Biochemist: What is the target, and where does the binder sit?

Structural biologist: It is phosphoribosylpyrophosphate synthetase from Candidatus Muproteobacteria, possibly just one domain. A nanobody covers a site of strands, loops and a little helix, with hydrophobic and acidic patches. Every structure and binding effect here is predicted rather than measured.

Biochemist: These are the sequences, numbered sequentially along each chain, without antibody numbering.

Target: MDVMSVNRYETVTEAVQALKARGYAIAFEPVHAGLFDPQRGTIVDAPALQLVEFHRFEGETDPDDMAVIYVFEARDGRRGYVIDAYGPYADPLLGELLTRLGAGASP

Starting nanobody: QVQLVESGGGLVQAGGSLRLSCAASGFTISGSFLAWYRQAPGKEREWVAAIIPRGDSTKYADSVKGRFTISRDNAKNTVYLQMNSLKPEDTAVYYCYVFSPGSYWGQGTQVTVSA

Predicted starting complex, target first:
Amino acid sequence: MDVMSVNRYETVTEAVQALKARGYAIAFEPVHAGLFDPQRGTIVDAPALQLVEFHRFEGETDPDDMAVIYVFEARDGRRGYVIDAYGPYADPLLGELLTRLGAGASP
Amino acid sequence: QVQLVESGGGLVQAGGSLRLSCAASGFTISGSFLAWYRQAPGKEREWVAAIIPRGDSTKYADSVKGRFTISRDNAKNTVYLQMNSLKPEDTAVYYCYVFSPGSYWGQGTQVTVSA
């Protein structure tokens, strides 16, 4: 798994549009078991997820408003993303998920 | 021990309303993923509505948007599904689902919508 930031976009909106064009169209929601897919109403359990890449945005924002987009692929071929805050407002459920995937140790 | 008990199902005419309840015991629903699913005869179980832990936001299947509302009462440890403008295709057994940690399902309550 490549856990380095690959961000080439100026804004979160621009990045999401590009990710959707690449087939990463599901806006996943972190839950304790893994990621909820609101398009299908199902949860992809953590063992069935892979972090593909992430995009960190540190530019013009207040440090409390910095964002990261995590890009995921499920074993069943579903592709999507999760947007999270970077720093003190980061979602602890997502942080725990990333640790279980082994991704939280790299960046 | 964790239990989820659905109630409020029944027979209703098309265009009518029902309110389903799911009483939880053995754990606190606050902060949990909460959802309703349904299963019609001969069909696979399908998702209807959810409350997402992050931001406590609600999500709905396209087939029920604008007609159904999921909510919760933390003091009563109960999840609700308000179903309005019911259609015959809403006929199904409705199941409450909670993840907190571990998956928990209720036994289901029948909703029948007559033409």
């Amino acid at each position: 798994m490549d856990v380095m930031s690959v961000n080439r976009y100026e804004t979160v909106t621009e990045a999401v549009q590009a990710l959707k064009a690449r087939g990463y169209a599901i806006a996943f929601e972190p839950v304790h078991a893994g990621l909820f897919d609101p398009q299908r109403g199902t949860i992809v359990d953590a063992p069935a997820l892979q972090l593909v890449e992430f995009h960190r945005f540190e530019g013009e924002t207040d440090p409390d408003d910095m964002a990261v987009i995590y890009v995921f692929e499920a074993r069943d071929g579903r592709r999507g993303y999760v947007i999270d805050a970077y720093g003190p407002y980061a979602d602890p459920l997502l942080g725990e998920l990333l640790t279980r995937l082994g991704a939280g140790a790299s960046p | 021990q964790v239990q989820l008990v659905e109630s409020g199902g029944g027979l209703v005419q098309a265009g009518g309303s029902l309110r389903l309840s799911c009483a939880a015991s053995g754990f606190t629903i606050s902060g949990s993923f909460l959802a309703w699913y349904r299963q019609a005869p001969g069909k696979e179980r399908e998702w209807v509505a959810a409350i997402i832990p992050r931001g406590d936001s609600t999500k709905y299947a396209d087939s029920v948007k604008g007609r159904f509302t999921i909510s919760r009462d933390n003091a009563k440890n109960t999840v609700y599904l308000q179903m309005n403008s019911l259609k015959p295709e809403d006929t199904a057994v409705y199941y409450c689902y909670v993840f907190s940690p571990g998956s928990y399902w209720g036994q289901g309550t029948q909703v029948t919508v007559s033409a």

What touches what initially?

Structural biologist: The binder's Phe33, Trp47, Ala50 and Ile52 gather around target Phe36. In CDR2, Arg54 forms salt bridges with target Glu29, Asp84 and Asp91. In CDR3, Phe99 and Pro101 rest against target His32.

Biochemist: Is the Arg54Ser + Pro101Tyr variant predicted to bind more strongly?

Structural biologist: No, far more weakly, with no reliable pose. Serine has neither the charge nor the reach to replace arginine among the target's carboxylates. That probably matters, although tyrosine also replaces the proline touching target His32. We keep the starting design.

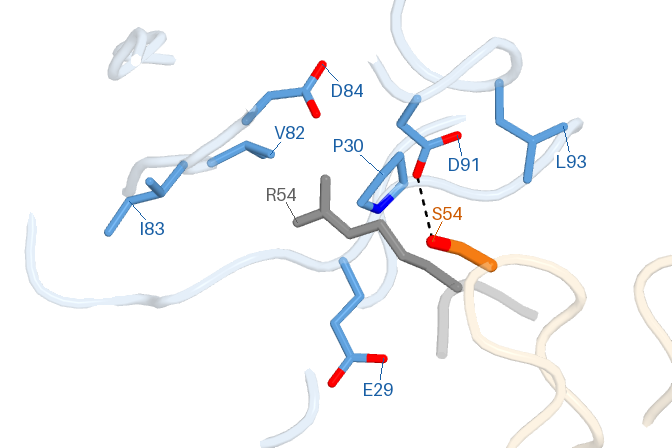
Arg54Ser near target Glu29, Asp84 and Asp91, with the old side chain gray, the new one orange and target residues blue. These views use one predicted model apiece and draw its polar contacts as dashes; only those that persist from model to model count as bonds in the text.

Biochemist: How do the predictions rate Leu34Asn + Pro101Lys: helpful, harmful or neutral?

Structural biologist: Helpful, so this becomes the working design. Position 34 in CDR1 makes no persistent target contact either way, and Lys101 gives up proline's packing on target His32. The contacts don't explain the gain.

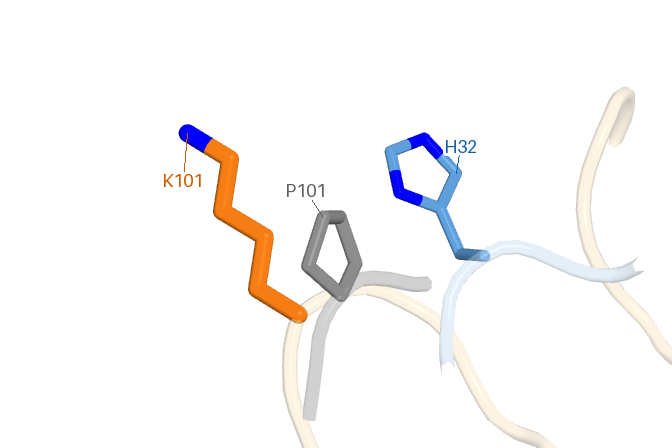
Pro101Lys beside target His32.

Biochemist: Does Ser30Lys + Ile52Tyr + Phe99His impair predicted binding?

Structural biologist: Yes, severely, and no convincing pose remains. Ser30 has no lasting contact, but Ile52 fits against target Glu29 and Phe36, and Phe99 against target His32 and Ala33. A bulky tyrosine might crowd the former spot, though this design cannot separate the substitutions.

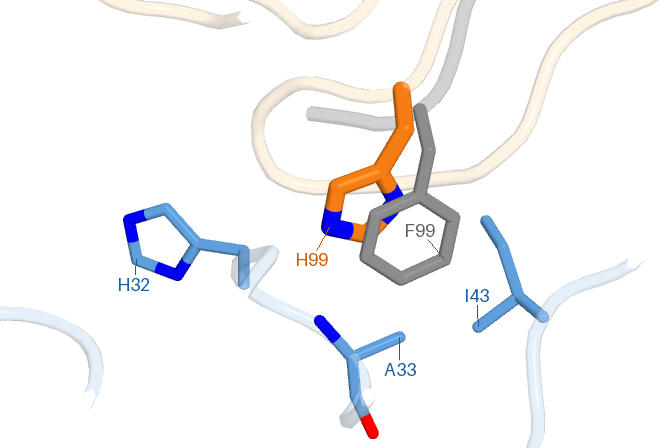
Phe99His near target His32, Ala33 and Ile43, with the variant laid onto the working design's pose.

Biochemist: Is predicted binding enhanced by Phe33Leu + Pro53Ser?

Structural biologist: No, it is greatly diminished, and the nanobody cannot be placed with confidence. In the working design, Phe33 spans target Val31, Phe36 and Ile43, while Pro53 touches target Val31 and Leu93. Leucine offers less surface and serine is polar and more flexible, so both could loosen this hydrophobic fit.

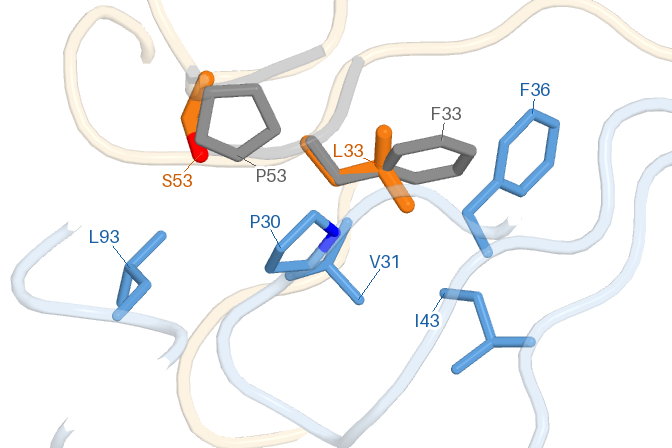
Phe33Leu + Pro53Ser overlaid on the working design's pose, near target Val31, Phe36, Ile43 and Leu93.

Biochemist: Should Ile52Asn + Arg54Glu bind more strongly?

Structural biologist: No, it appears to bind much more weakly, without a dependable pose. Asparagine puts a polar group where isoleucine meets target Phe36. Glutamate reverses the charge facing target Glu29, Asp84 and Asp91, presumably turning attraction into repulsion.

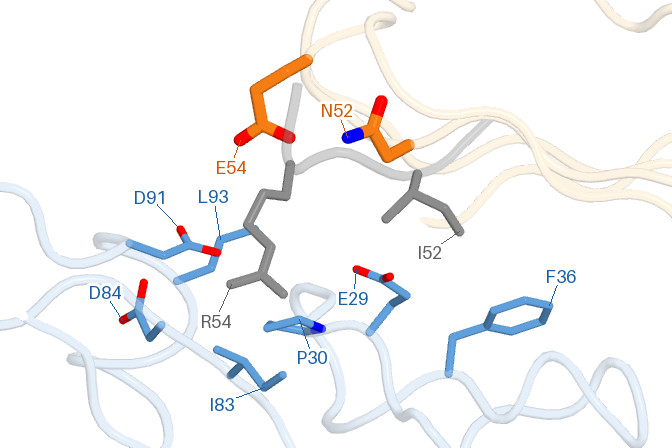
Ile52Asn + Arg54Glu superimposed on the working design's pose, near target Glu29, Phe36, Asp84 and Asp91.

Biochemist: What is the predicted verdict on Arg54Glu + Phe99His + Ser100Asn?

Structural biologist: It hurts badly, again leaving no trustworthy pose. Ser100 only grazes target His32, whereas Phe99 packs against it. The charge reversal in the target's acidic patch is the likeliest cause, though it again comes with other substitutions.

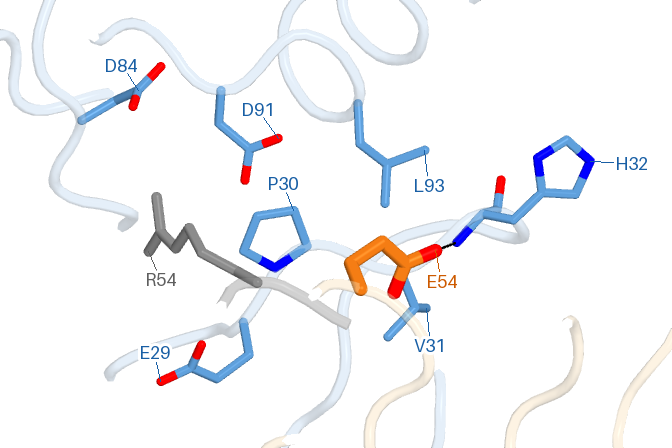
Arg54Glu near target Glu29, Asp84 and Asp91.

Biochemist: Is Ser30Lys + Asn34Leu + Phe99His expected to impair binding?

Structural biologist: No, it improves predicted binding and becomes the working design. His99 keeps phenylalanine's contacts with target His32 and Ala33, adds Val31 and Ile43, and hydrogen-bonds to the Ala33 backbone. Lys101 now packs against target His32 too, while positions 30 and 34 make no stable contact.

Histidine's ability to both pack and hydrogen-bond may contribute. Since Lys30 and His99 are tolerated here, suspicion for their earlier setback falls on Ile52Tyr, although position 34 also differs.

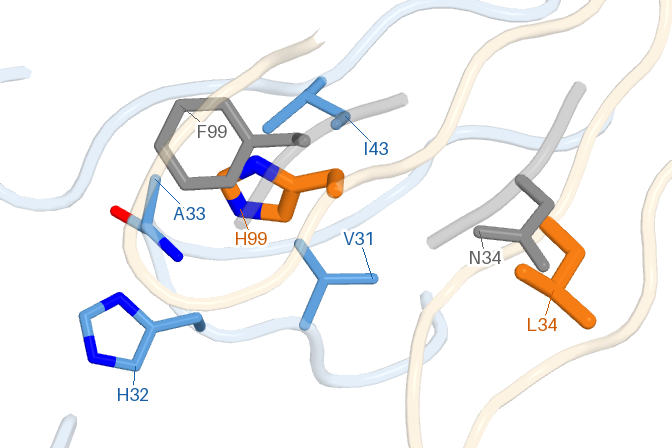
Phe99His + Asn34Leu, with target Val31, His32, Ala33 and Ile43.

Biochemist: Does Ser57Arg + His99Leu enhance binding in the model?

Structural biologist: Yes, predicted binding is enhanced, and this is the new working design. Ser57 in CDR2 has no regular partner, but Arg57 forms a salt bridge with target Glu29. Arg54 releases target Glu29 and Pro30, keeps Asp84 and Asp91, and hydrogen-bonds to the backbone of target Tyr89 and Ala90.

Leu99 retains only target Val31, losing histidine's hydrogen bond. Sharing the acidic patch between two arginines may explain the gain, but neither substitution is tested alone.

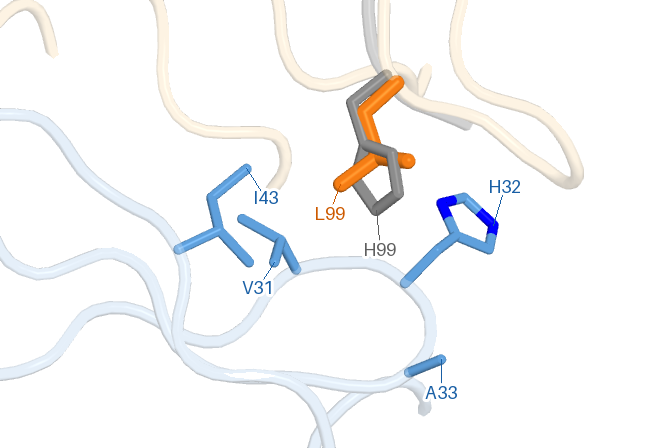
His99Leu near target Val31, His32, Ala33 and Ile43.

Biochemist: Is Phe33Asp + Ala50Asn + Ile52Leu predicted to bind more tightly?

Structural biologist: No, far more weakly, with no credible placement. All three original residues touch target Phe36. Aspartate and asparagine would bring charge and polarity onto a hydrophobic surface, which seems more disruptive than reshaping isoleucine into leucine.

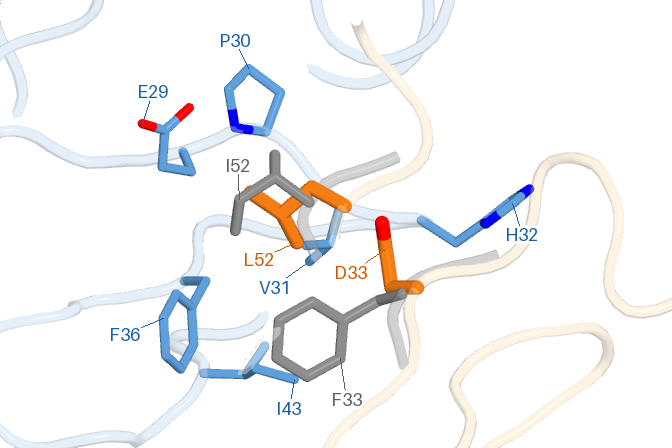
Phe33Asp + Ile52Leu laid onto the working design's pose, near target Glu29, Val31, Phe36 and Ile43.

Biochemist: Would Lys30Ser + Arg57Ser + Leu99Gly help, hurt or be neutral?

Structural biologist: It is predicted to hurt, so the working design stands. Ser57 loses the salt bridge to target Glu29, and glycine has no side chain to lay against target Val31. Position 30 still makes no consistent contact. Arg54 regains target Glu29 and Pro30, but that apparently fails to compensate.

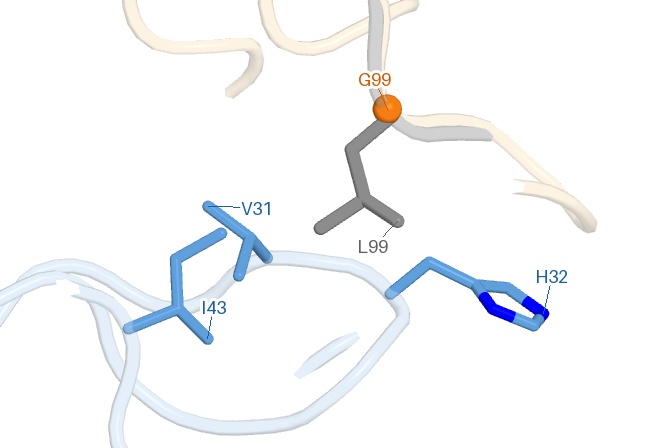
Leu99Gly near target Val31, His32 and Ile43.

Biochemist: Does Arg54Leu + Leu99His impair binding, as modelled?

Structural biologist: Yes, heavily. Leu54 lies against target Asp91 and Pro92, but arginine's salt bridges and backbone hydrogen bonds are gone. His99 keeps target Val31, adds Ile43 and hydrogen-bonds to the target's His32 backbone. Since histidine is tolerated there earlier, losing Arg54 probably dominates: hydrophobic packing seems a poor replacement for its polar network.

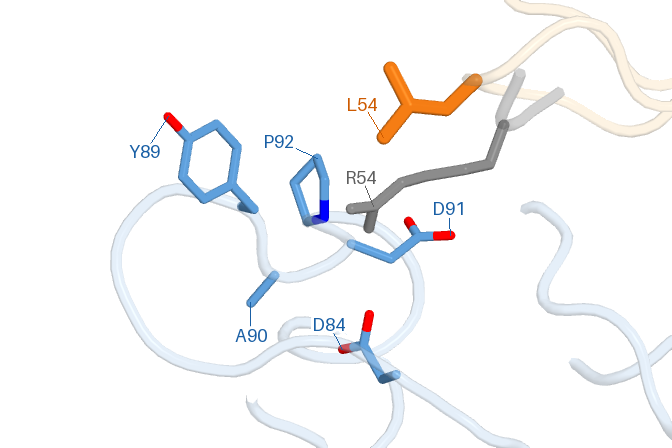
Arg54Leu beside target Asp84, Tyr89, Ala90, Asp91 and Pro92.

Biochemist: Is binding expected to be enhanced by Lys30Ser + Leu99Tyr?

Structural biologist: No, it is sharply diminished. Tyr99 keeps target Val31, reaches Ile43 and hydrogen-bonds to Asp45. The binder's Tyr37 and Arg54 also gain packing on target Gly41 and Pro30, respectively, while position 30 holds no contact before or after. These contacts don't account for the loss, and more of them need not mean a better design.

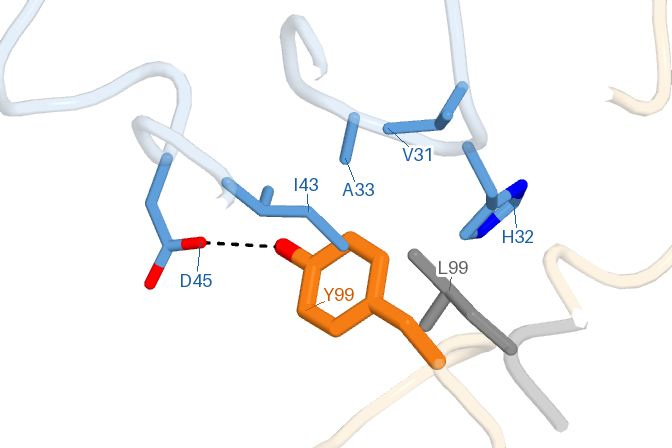
Leu99Tyr near target Val31, Ile43 and Asp45.

Biochemist: Is Ile52Leu + Arg54Lys + Leu99Thr predicted to bind more strongly?

Structural biologist: No, more weakly. Leu52 preserves the contacts with target Glu29 and Phe36, but Lys54 merely packs on target Asp91, without salt bridges or backbone hydrogen bonds. Thr99 leaves target Val31 and just brushes Ala33 and Ile43. The binder's Ala50 and Lys59 also lose packing on target Phe36 and Glu29, respectively. Charge alone seems insufficient at 54, where arginine's broad guanidinium group can engage several partners at once.

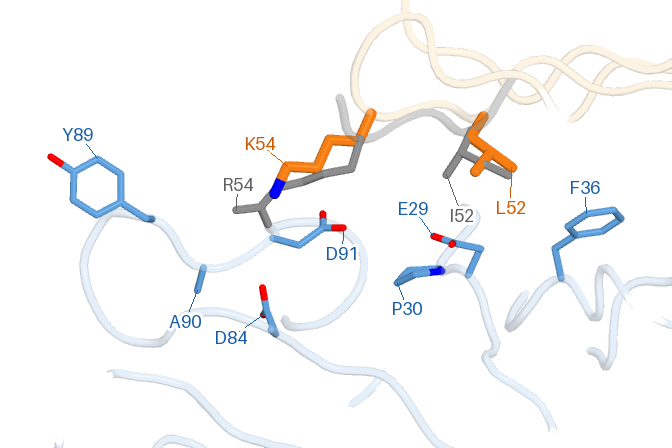
Arg54Lys + Ile52Leu near target Glu29, Phe36, Asp84 and Asp91.

Biochemist: How do the predictions rate Gly31Asn + Phe33Arg + Leu99Thr?

Structural biologist: It hurts greatly, and no clear pose emerges. Gly31 has no settled contact, and Leu99 touches target Val31. Arginine would replace the ring lying across target Val31, Phe36 and Ile43 with a charge. The previous design retains a pose with Thr99, which points toward the CDR1 substitutions, especially Phe33Arg.

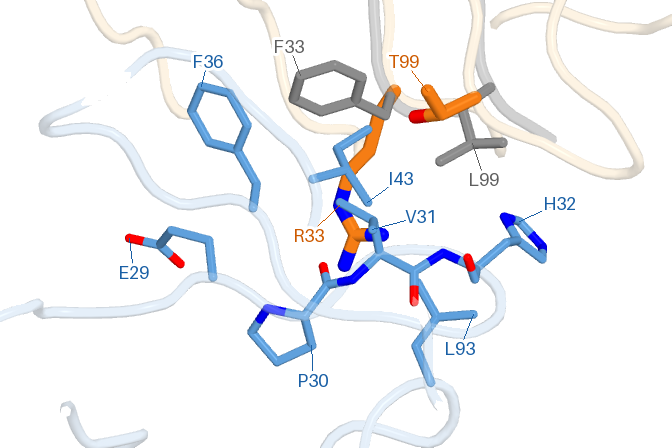
Phe33Arg + Leu99Thr overlaid on the working design's pose, near target Val31, His32, Phe36 and Ile43.

Biochemist: Is Ala50Gly + Lys101Arg predicted to impair binding?

Structural biologist: Yes, drastically, with no reliable binding arrangement. Lys101 scarcely reaches target His32 in the working design, while Ala50 sets its methyl group against target Phe36. Glycine removes that group and may loosen the backbone, though an effect of arginine cannot be excluded.

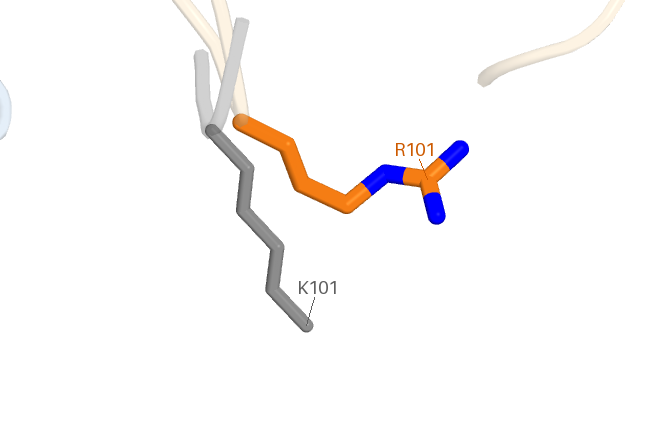
Lys101Arg laid onto the working design's pose, with no target residue close enough to draw.

Biochemist: Does Pro53Tyr + Ser100Gln enhance predicted binding?

Structural biologist: No, it is much diminished. Tyr53 packs on target Leu93 as proline does, and Gln100, like serine, only skims target His32. The contacts offer no explanation, though proline's rigidity may help shape CDR2.

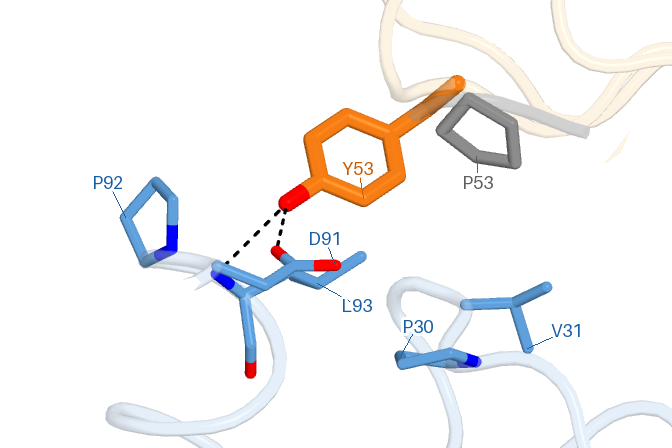
Pro53Tyr near target Val31, Pro92 and Leu93.

Biochemist: Which design is best overall?

Structural biologist: The working design carrying Ser30Lys + Ser57Arg + Phe99Leu + Pro101Lys, with Leu34 restored. It is predicted to bind far better than the start, with moderate confidence in its interface.

Final nanobody: QVQLVESGGGLVQAGGSLRLSCAASGFTIKGSFLAWYRQAPGKEREWVAAIIPRGDRTKYADSVKGRFTISRDNAKNTVYLQMNSLKPEDTAVYYCYVLSKGSYWGQGTQVTVSA

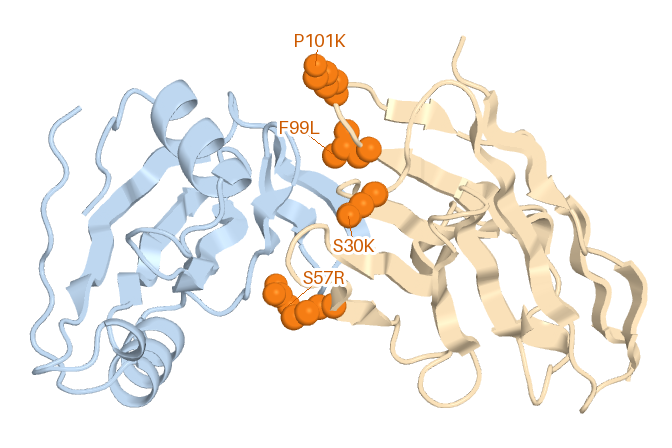
The whole final complex, with the target pale blue, the binder pale orange and side chains that differ from the start as orange spheres.

Biochemist: So what does this target want from a binder?

Structural biologist: The predictions favor a hydrophobic cluster around target Phe36: aromatic Phe33, small Ala50 and aliphatic Ile52, with Pro53 against target Leu93. Framework Trp47 adds packing and Tyr37 hydrogen-bonds to the target's Gly41 backbone, though neither is varied.

For the acidic patch, they favor Arg54 facing target Asp84 and Asp91, with Arg57 and framework Lys59 pairing with target Glu29. Position 99 is more permissive: the improved designs carry phenylalanine, histidine or, in the best, leucine against target Val31. Lys30 and Lys101 have no clear contact role.

The predictions argue against replacing Arg54, even with lysine, putting charged or polar groups into the hydrophobic cluster, shrinking Phe33 or Ala50, enlarging Ile52 and removing Pro53. Because the substitutions always come in groups, these preferences remain inferences.